Binder Design on the Arginine-Rich Sheet of a DUF4440 Domain

The target was a DUF4440 domain-containing protein from Streptosporangiaceae. Its binding site posed a mixed chemical problem. Two target strands offered backbone groups for pairing, oily side chains such as Val38, Leu77, Val84 and Trp110 offered grease, and a crowd of arginines, among them Arg105, Arg108 and Arg111, brought positive charge. A binder had to satisfy all three at once.

Target sequence: MAERTLEDELYEAERRLQAAMLAGDVEELDQLLDERLVFTGPPDGQCHTDAKELDLRNHRSRTQVMTEVTQEDLTVLVAGSTGVTCFLGTLKGTFAGEPFALRMRYTRTWRRVRLAHPGRPRQPGDHADRRAARRASRGRGSRSALTREIHCGNLRSVVRSGLR

The 86-residue starting minibinder laid its first strand (about residues 6 to 15) along the target's strands, with two helices covering the oily patch beside them.

Starting binder sequence: MDEDGEWHLVYSPEFYVKKDGSLAEIDPDERNSLAHRQVDRILEALAEDEEPVEFDSDKFVKAIAPDIEVSDEVYQKLLNSFKELR

Every structure and every binding effect described here was computed from models; none was measured. Each design was compared with the reference, meaning the best design up to that point.

1. The first design carried E54D/D67P, both in binder loops. Glu54 made only marginal contact with target Ala79, while Asp67 formed a salt bridge with target Arg105. The model predicted that, with E54D/D67P made, the binder would bind the target far worse, so the reference stayed. Neither new residue held a steady contact, and the whole pose shifted. Proline has no charge to offer Arg105, which probably contributed, though the two mutations were not separated.

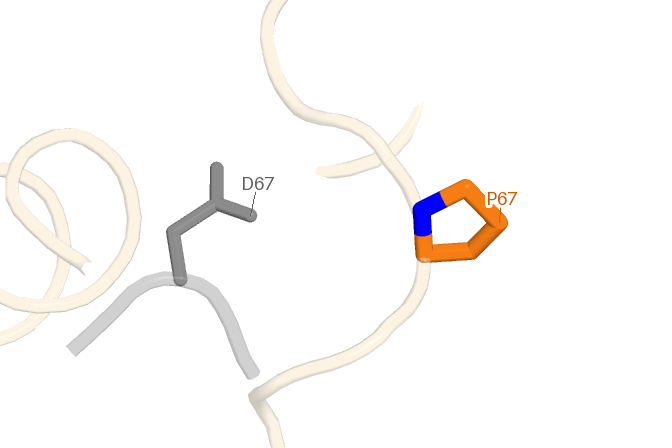
Close-up of D67P, with the old binder laid onto the new pose, the old side chain gray and the new one orange; no target residue, which would be blue, is close enough to be drawn. Only one of the repeated predictions is pictured each time, with dashes for its possible hydrogen bonds; only those that persist from model to model count as bonds in the text.

2. The next design carried H8E/Y16P. On the first strand, the His8 side chain hydrogen-bonded to the backbone of target Gln31 and lay against Asp34 and Val113. In the loop after it, Tyr16 touched target Met104, Val158 and Ser161. Applied to the reference, H8E/Y16P was predicted to be roughly binding-neutral, and it was not carried forward. Glu8 kept its neighbors but sat near Asp34, a like charge that may have offset any gain. Pro16 touched only Pro42.

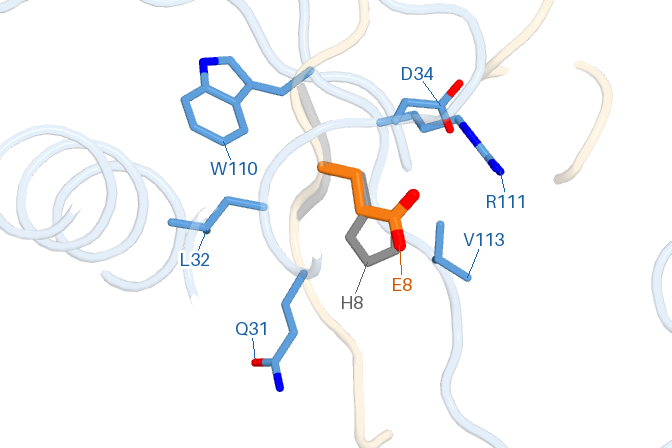
Close-up of H8E, with target residues Gln31, Leu32, Asp34, Trp110, Arg111 and Val113.

3. This design carried S12R/D67Q. Ser12, on the first strand, paired through its backbone with target Val38 and hydrogen-bonded to Arg108; Asp67 still held Arg105. With S12R/D67Q in place, the target was predicted to be engaged about as well as by the reference, which stayed. Arg12 formed a salt bridge with target Asp55, and Gln67 hydrogen-bonded to the backbone of Tyr106. These new polar contacts plausibly made up for those lost.

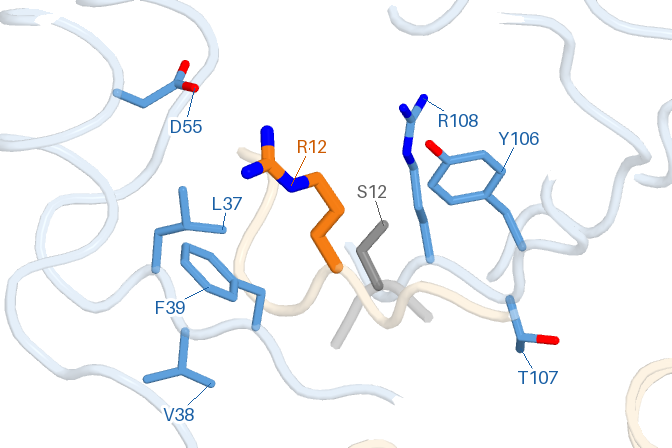
Close-up of S12R, with target residues Leu37, Val38, Phe39, Asp55, Tyr106, Thr107 and Arg108.

4. Here H8V/Y16P was made, replacing the same His8 and Tyr16 contacts described for the second design. Given H8V/Y16P, the model expected improved binding, and both mutations entered the reference. Val8 lay against target Leu32, Asp34, Arg111 and Val113, while Pro16 made only marginal contact. Since Y16P was also present in the second design, the comparison favors valine over glutamate at position 8, probably because an uncharged, oily side chain suits Leu32 and Val113.

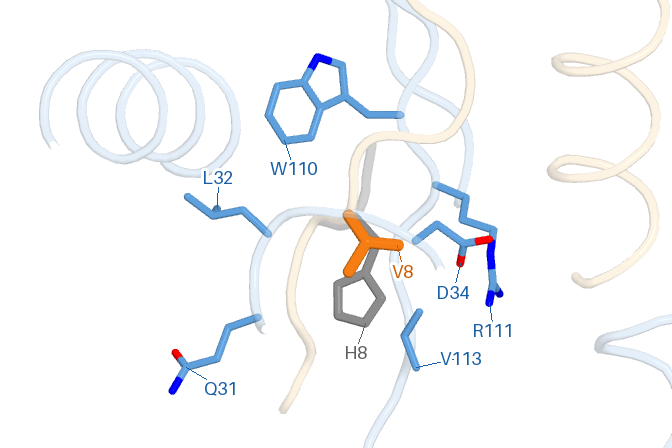
Close-up of H8V, with target residues Gln31, Leu32, Asp34, Trp110, Arg111 and Val113.

5. The fifth design carried P13T/R41K. Pro13, on the first strand, paired through its backbone with target Thr107. Arg41, on the first helix, hydrogen-bonded to the backbone of Arg36 despite the like charge nearby, and touched Thr109. With P13T/R41K made, the binder was predicted to bind the target better, and both mutations were carried forward. Thr13 kept the backbone pairing and added side-chain hydrogen bonds to Thr40, which proline cannot form; Lys41 kept only Thr109. The hydroxyl may have helped, but the pair was not separated.

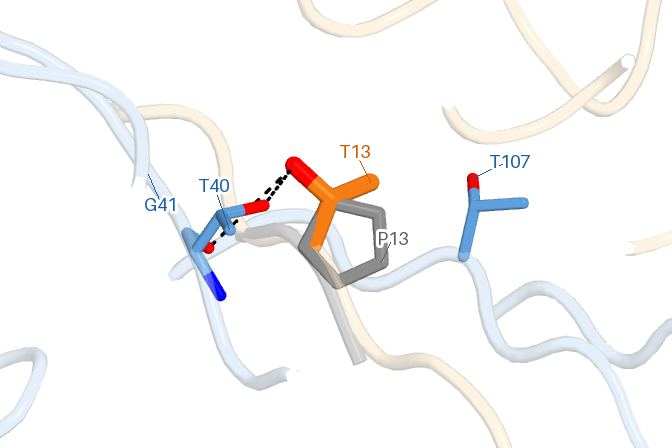
Close-up of P13T, with target residues Thr40, Gly41 and Thr107.

6. A single mutation followed, E30D, near the start of the first helix. Glu30 lay against target Pro42 and Pro43, and its side chain hydrogen-bonded to the backbone of Asp44 and Gly45. Applied to the reference, E30D was predicted to disfavor binding, and it was dropped. Asp30 kept no steady contact. Aspartate carries the same charge on a shorter side chain, so lost reach is the likely reason.

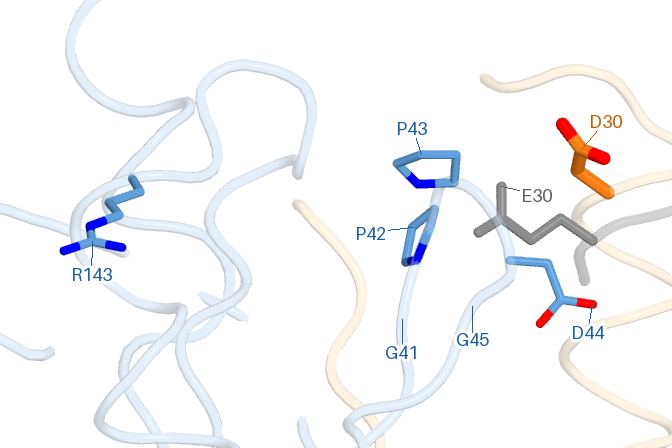
Close-up of E30D, with target residues Gly41, Pro42, Pro43, Asp44, Gly45 and Arg143.

7. This design carried S12E/V17D. Ser12 hydrogen-bonded to target Arg108 and paired through its backbone with Val38 and Thr40; Val17, in the loop after the strand, lay against Leu88, Arg103, Met104 and Arg105. With S12E/V17D in place, the target was predicted to be engaged worse than by the reference, which stayed. Both new acids formed salt bridges, Glu12 with Arg108 and Asp17 with Arg103. Placing a charge beside oily Leu88 may have cost more than it earned, but the pair hides which mutation mattered.

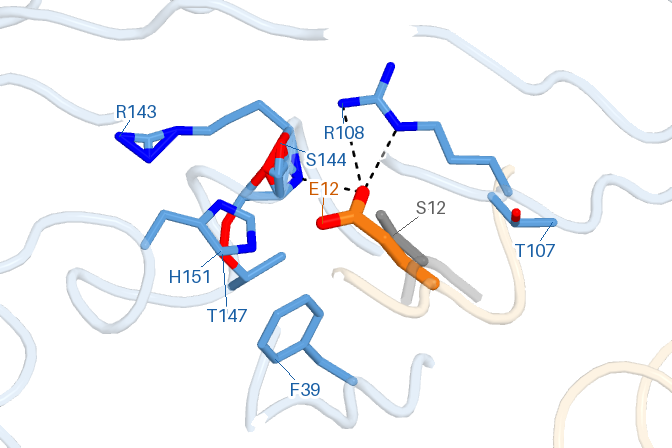
Close-up of S12E, with target residues Phe39, Thr107, Arg108, Arg143, Ser144, Thr147 and His151.

8. The eighth design carried W7H/R37N. Trp7, on the first strand, touched nine target residues, including Leu10, Val78, Thr82 and Trp110, and hydrogen-bonded to the backbone of Leu6. Arg37, on the first helix, hydrogen-bonded to Gln46. Given W7H/R37N, the model expected greatly diminished binding, and the reference stayed. His7 kept only Glu9, Leu10, Trp110 and Arg112, and Asn37 was left with a marginal contact at Gly45. Losing the large aromatic surface of tryptophan probably weighed heavily, though R37N may have added to the loss.

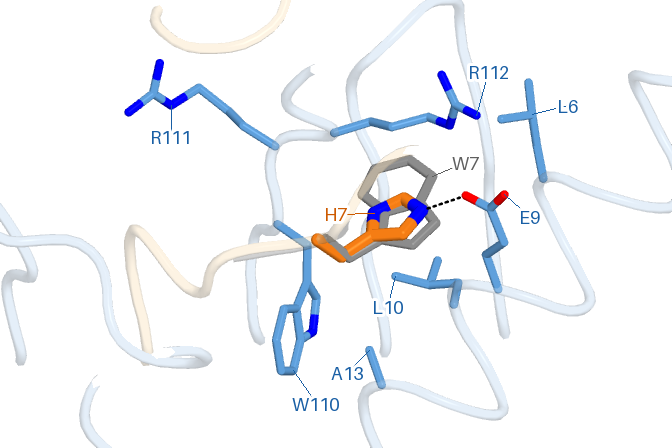
Close-up of W7H, with target residues Leu6, Glu9, Leu10, Ala13, Trp110, Arg111 and Arg112.

9. Next came S33A/K59R. Ser33, on the first helix, had no steady target contact; Lys59, on the second, lay against target Leu77. With S33A/K59R made, the binder was predicted to bind the target worse, and neither mutation was kept. Ala33 still touched nothing, and Arg59 still lay on Leu77. Ser12 and Thr13 lost contacts elsewhere, but nothing at the mutated sites explains the result.

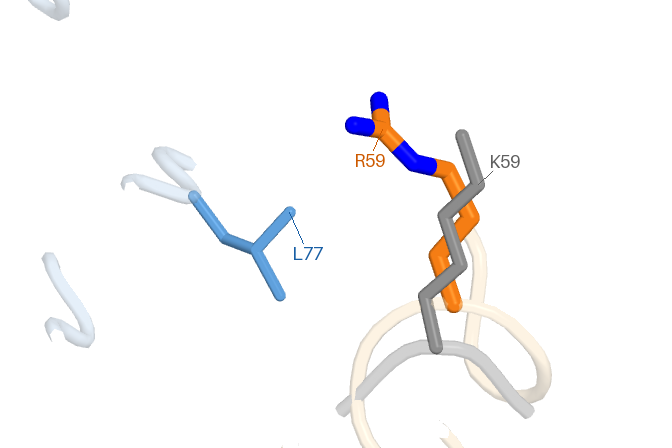
Close-up of K59R, with target residue Leu77.

10. This design carried A63F alone, on the second helix, where the backbone of Ala63 hydrogen-bonded to target Thr107. Applied to the reference, A63F was predicted to disfavor binding, and it was dropped. Phe63 gained broad contact, including Leu77, Val84 and Cys86, but the backbone hydrogen bond disappeared, and Leu34 and Phe55 lost contacts. The extra bulk probably disturbed a fit that was already close.

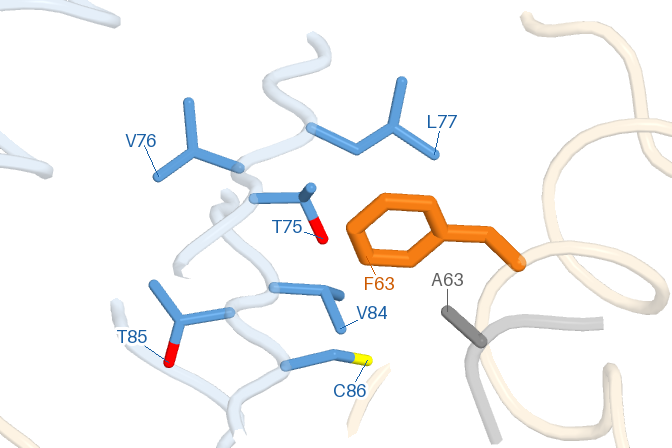
Close-up of A63F, with target residues Thr75, Val76, Leu77, Val84, Thr85 and Cys86.

11. The next design carried E14D/K19Y. Glu14, on the first strand, paired through its backbone with target Thr40, and its side chain hydrogen-bonded to Tyr106. Lys19, in a loop, hydrogen-bonded to Arg103 through its backbone. With E14D/K19Y in place, the target was predicted to be engaged worse than by the reference, which stayed. Asp14 lost the Tyr106 hydrogen bond, perhaps because it is shorter, while Tyr19 gained packing against Arg103. The two effects were not separated.

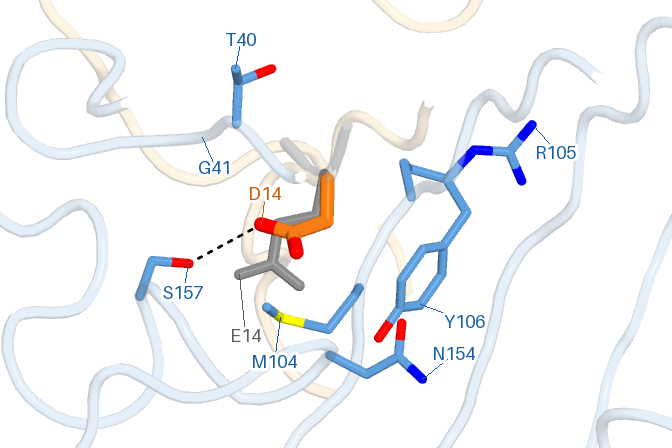
Close-up of E14D, with target residues Thr40, Gly41, Met104, Arg105, Tyr106, Asn154 and Ser157.

12. Here V8I/L9A changed neighbors on the first strand. Val8 touched target Leu32, Asp34, Arg111 and Val113; Leu9 lay against Leu33, Leu37, Arg108 and Trp110. Given V8I/L9A, the model expected diminished binding, and the reference stayed. Ile8 exchanged Leu32 and the Arg111 side-chain contact for Leu33, while Ala9 lost both Leu33 and Leu37. The smaller alanine offers less oily surface, a likely but unisolated cause.

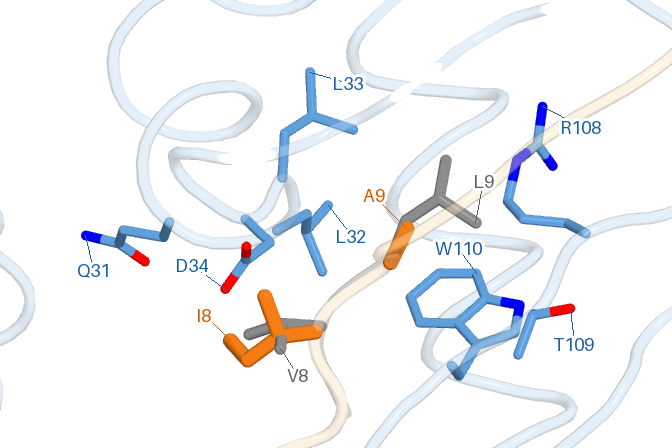
Close-up of V8I and L9A, with target residues Gln31, Leu32, Leu33, Asp34, Arg108, Thr109 and Trp110.

13. A single mutation, L34A, was made on the first helix, where Leu34 lay against target Thr40, Gly41 and Gly45. With L34A made, the binder was predicted to bind the target worse, and the mutation was dropped. Ala34 reached none of these residues steadily, most simply because its side chain is much smaller.

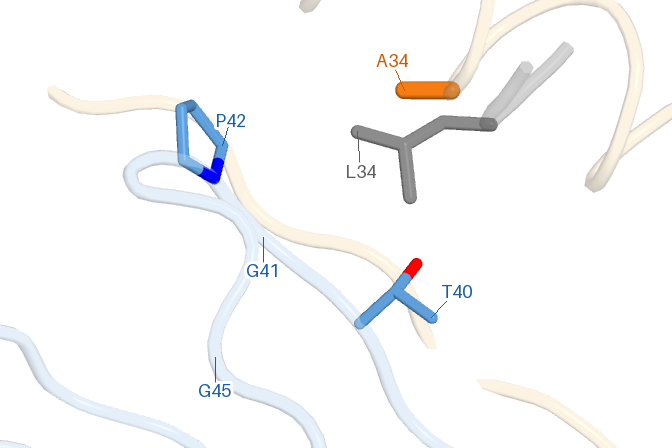
Close-up of L34A, with target residues Thr40, Gly41, Pro42 and Gly45.

14. The same position changed again in L34F/I42K. Leu34 had the contacts just described, and Ile42, further along the helix, lay against target Val84 and Thr109. Applied to the reference, L34F/I42K was predicted to disfavor binding strongly, and it was not kept. Phe34 touched Gly41 and Pro42 but lost Thr40 and Gly45. Lys42 gained a hydrogen bond to Thr109 but set a charge beside oily Val84, a plausible penalty. The shares of the two mutations are unknown.

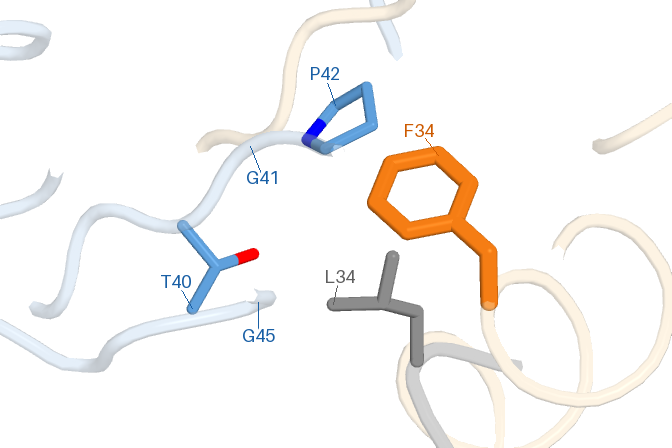
Close-up of L34F, with target residues Thr40, Gly41, Pro42 and Gly45.

15. This design carried V8Y/F60L. Val8 had its four target neighbors, and Phe60, on the second helix, lay against Leu77, Ala79 and Val84. With V8Y/F60L in place, the target was predicted to be engaged worse than by the reference, which stayed. Tyr8 touched only Gln31 and Val113 beyond its backbone pairing, and Leu60 kept only Val84. Replacing the aromatic ring at position 60 with a smaller side chain may have contributed, but the pair leaves this open.

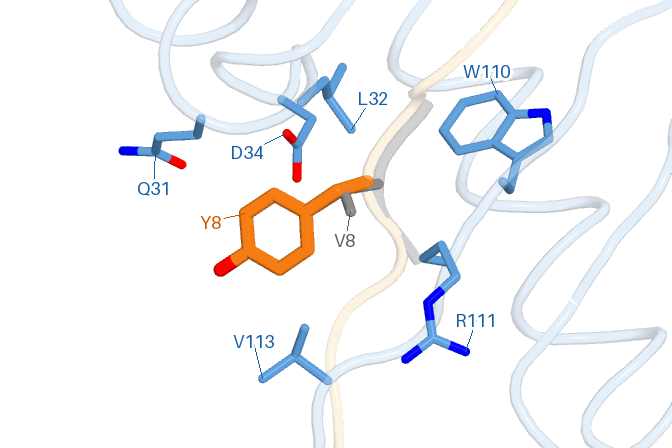
Close-up of V8Y, with target residues Gln31, Leu32, Asp34, Trp110, Arg111 and Val113.

16. The next mutation was F15L, at the end of the first strand, where Phe15 paired through its backbone with target Arg105 and its side chain had no steady contact. Given F15L, the model expected improved binding, and the mutation was carried forward. Leu15 kept the same pairing. Glu6 gained a salt bridge with target Arg16, while Val8, Ser12 and Thr13 each lost a contact, so the contacts do not clearly explain the gain.

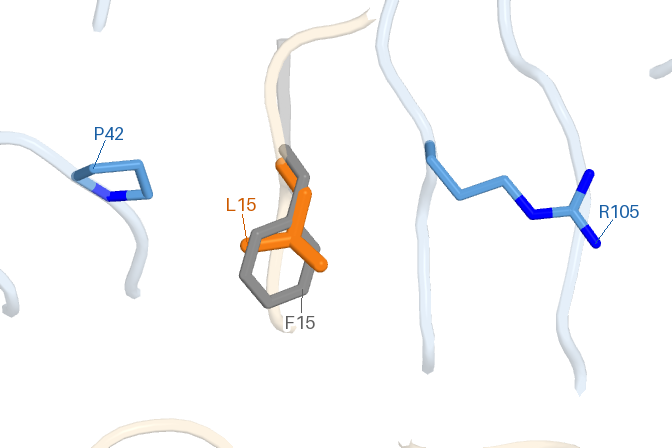
Close-up of F15L, with target residues Pro42 and Arg105.

17. This design carried E6V/K41S. Glu6, on the first strand, held that salt bridge with target Arg16 and paired through its backbone with Val113; Lys41 had only marginal contact with Thr109. With E6V/K41S made, the binder was predicted to bind the target better, and both mutations joined the reference. Val6 kept the pairing and lay against Leu115, while Ser41 hydrogen-bonded to Thr109. Matching oily to oily and polar to polar is a plausible reason, though the two gains were not separated.

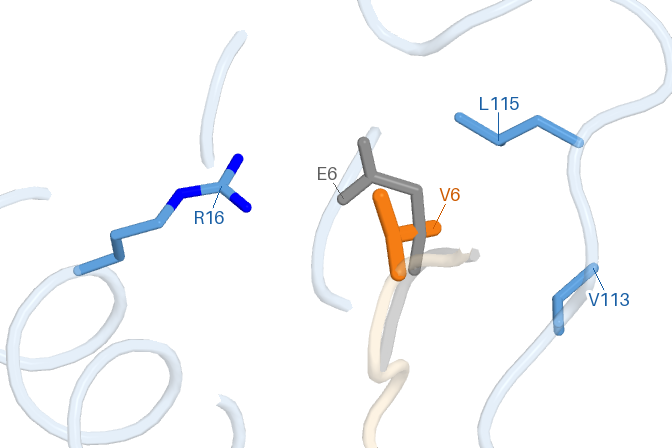
Close-up of E6V, with target residues Arg16, Val113 and Leu115.

That last design was the best overall, predicted to bind far better than the starting one. It combined E6V, H8V, P13T, F15L, Y16P and, at position 41, serine in place of the original arginine.

Final binder sequence: MDEDGVWVLVYSTELPVKKDGSLAEIDPDERNSLAHRQVDSILEALAEDEEPVEFDSDKFVKAIAPDIEVSDEVYQKLLNSFKELR

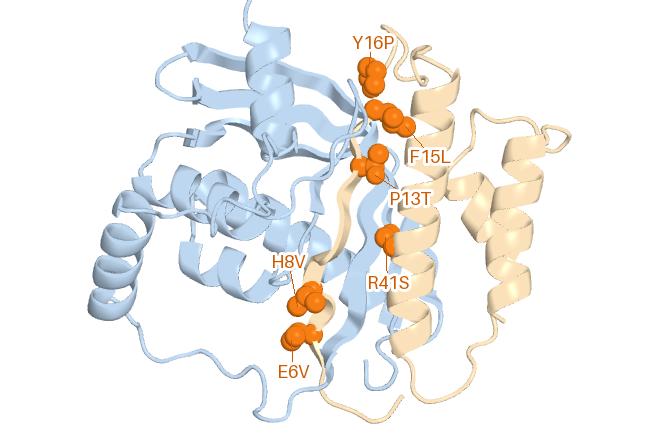
The whole final complex, with the target pale blue, the binder pale orange, and the side chains that differ from the start shown as orange spheres.

Taken together, the predictions favor a binder whose first strand pairs with the target's backbone while each side chain matches its local surroundings. Position 7 appears to want a large aromatic: tryptophan spanned the patch around Leu10 and Trp110, and its loss, alongside R37N, went with a steep drop. Position 8 favored valine over glutamate; isoleucine and tyrosine did worse, but only alongside other mutations. Leucine at position 9 and valine at position 6 suit oily neighbors, with the same caution about paired changes.

On the first helix, the clearest lessons come from single mutations. Position 30 needs glutamate's length as well as its charge, and position 34 needs more oily bulk than alanine supplies; phenylalanine there did not help in the one pair that tried it. Position 41 ended best with a small polar residue facing Thr109. On the second helix, position 63 should stay small, since phenylalanine added contacts yet weakened predicted binding.

The predictions advise against shortening acids that already reach their partners, placing charge beside Leu88 or Val84, and counting contacts or salt bridges as proof of a gain. Arginines on the target invite acids, but the added acids at positions 12 and 17 formed salt bridges in a design that still fared worse.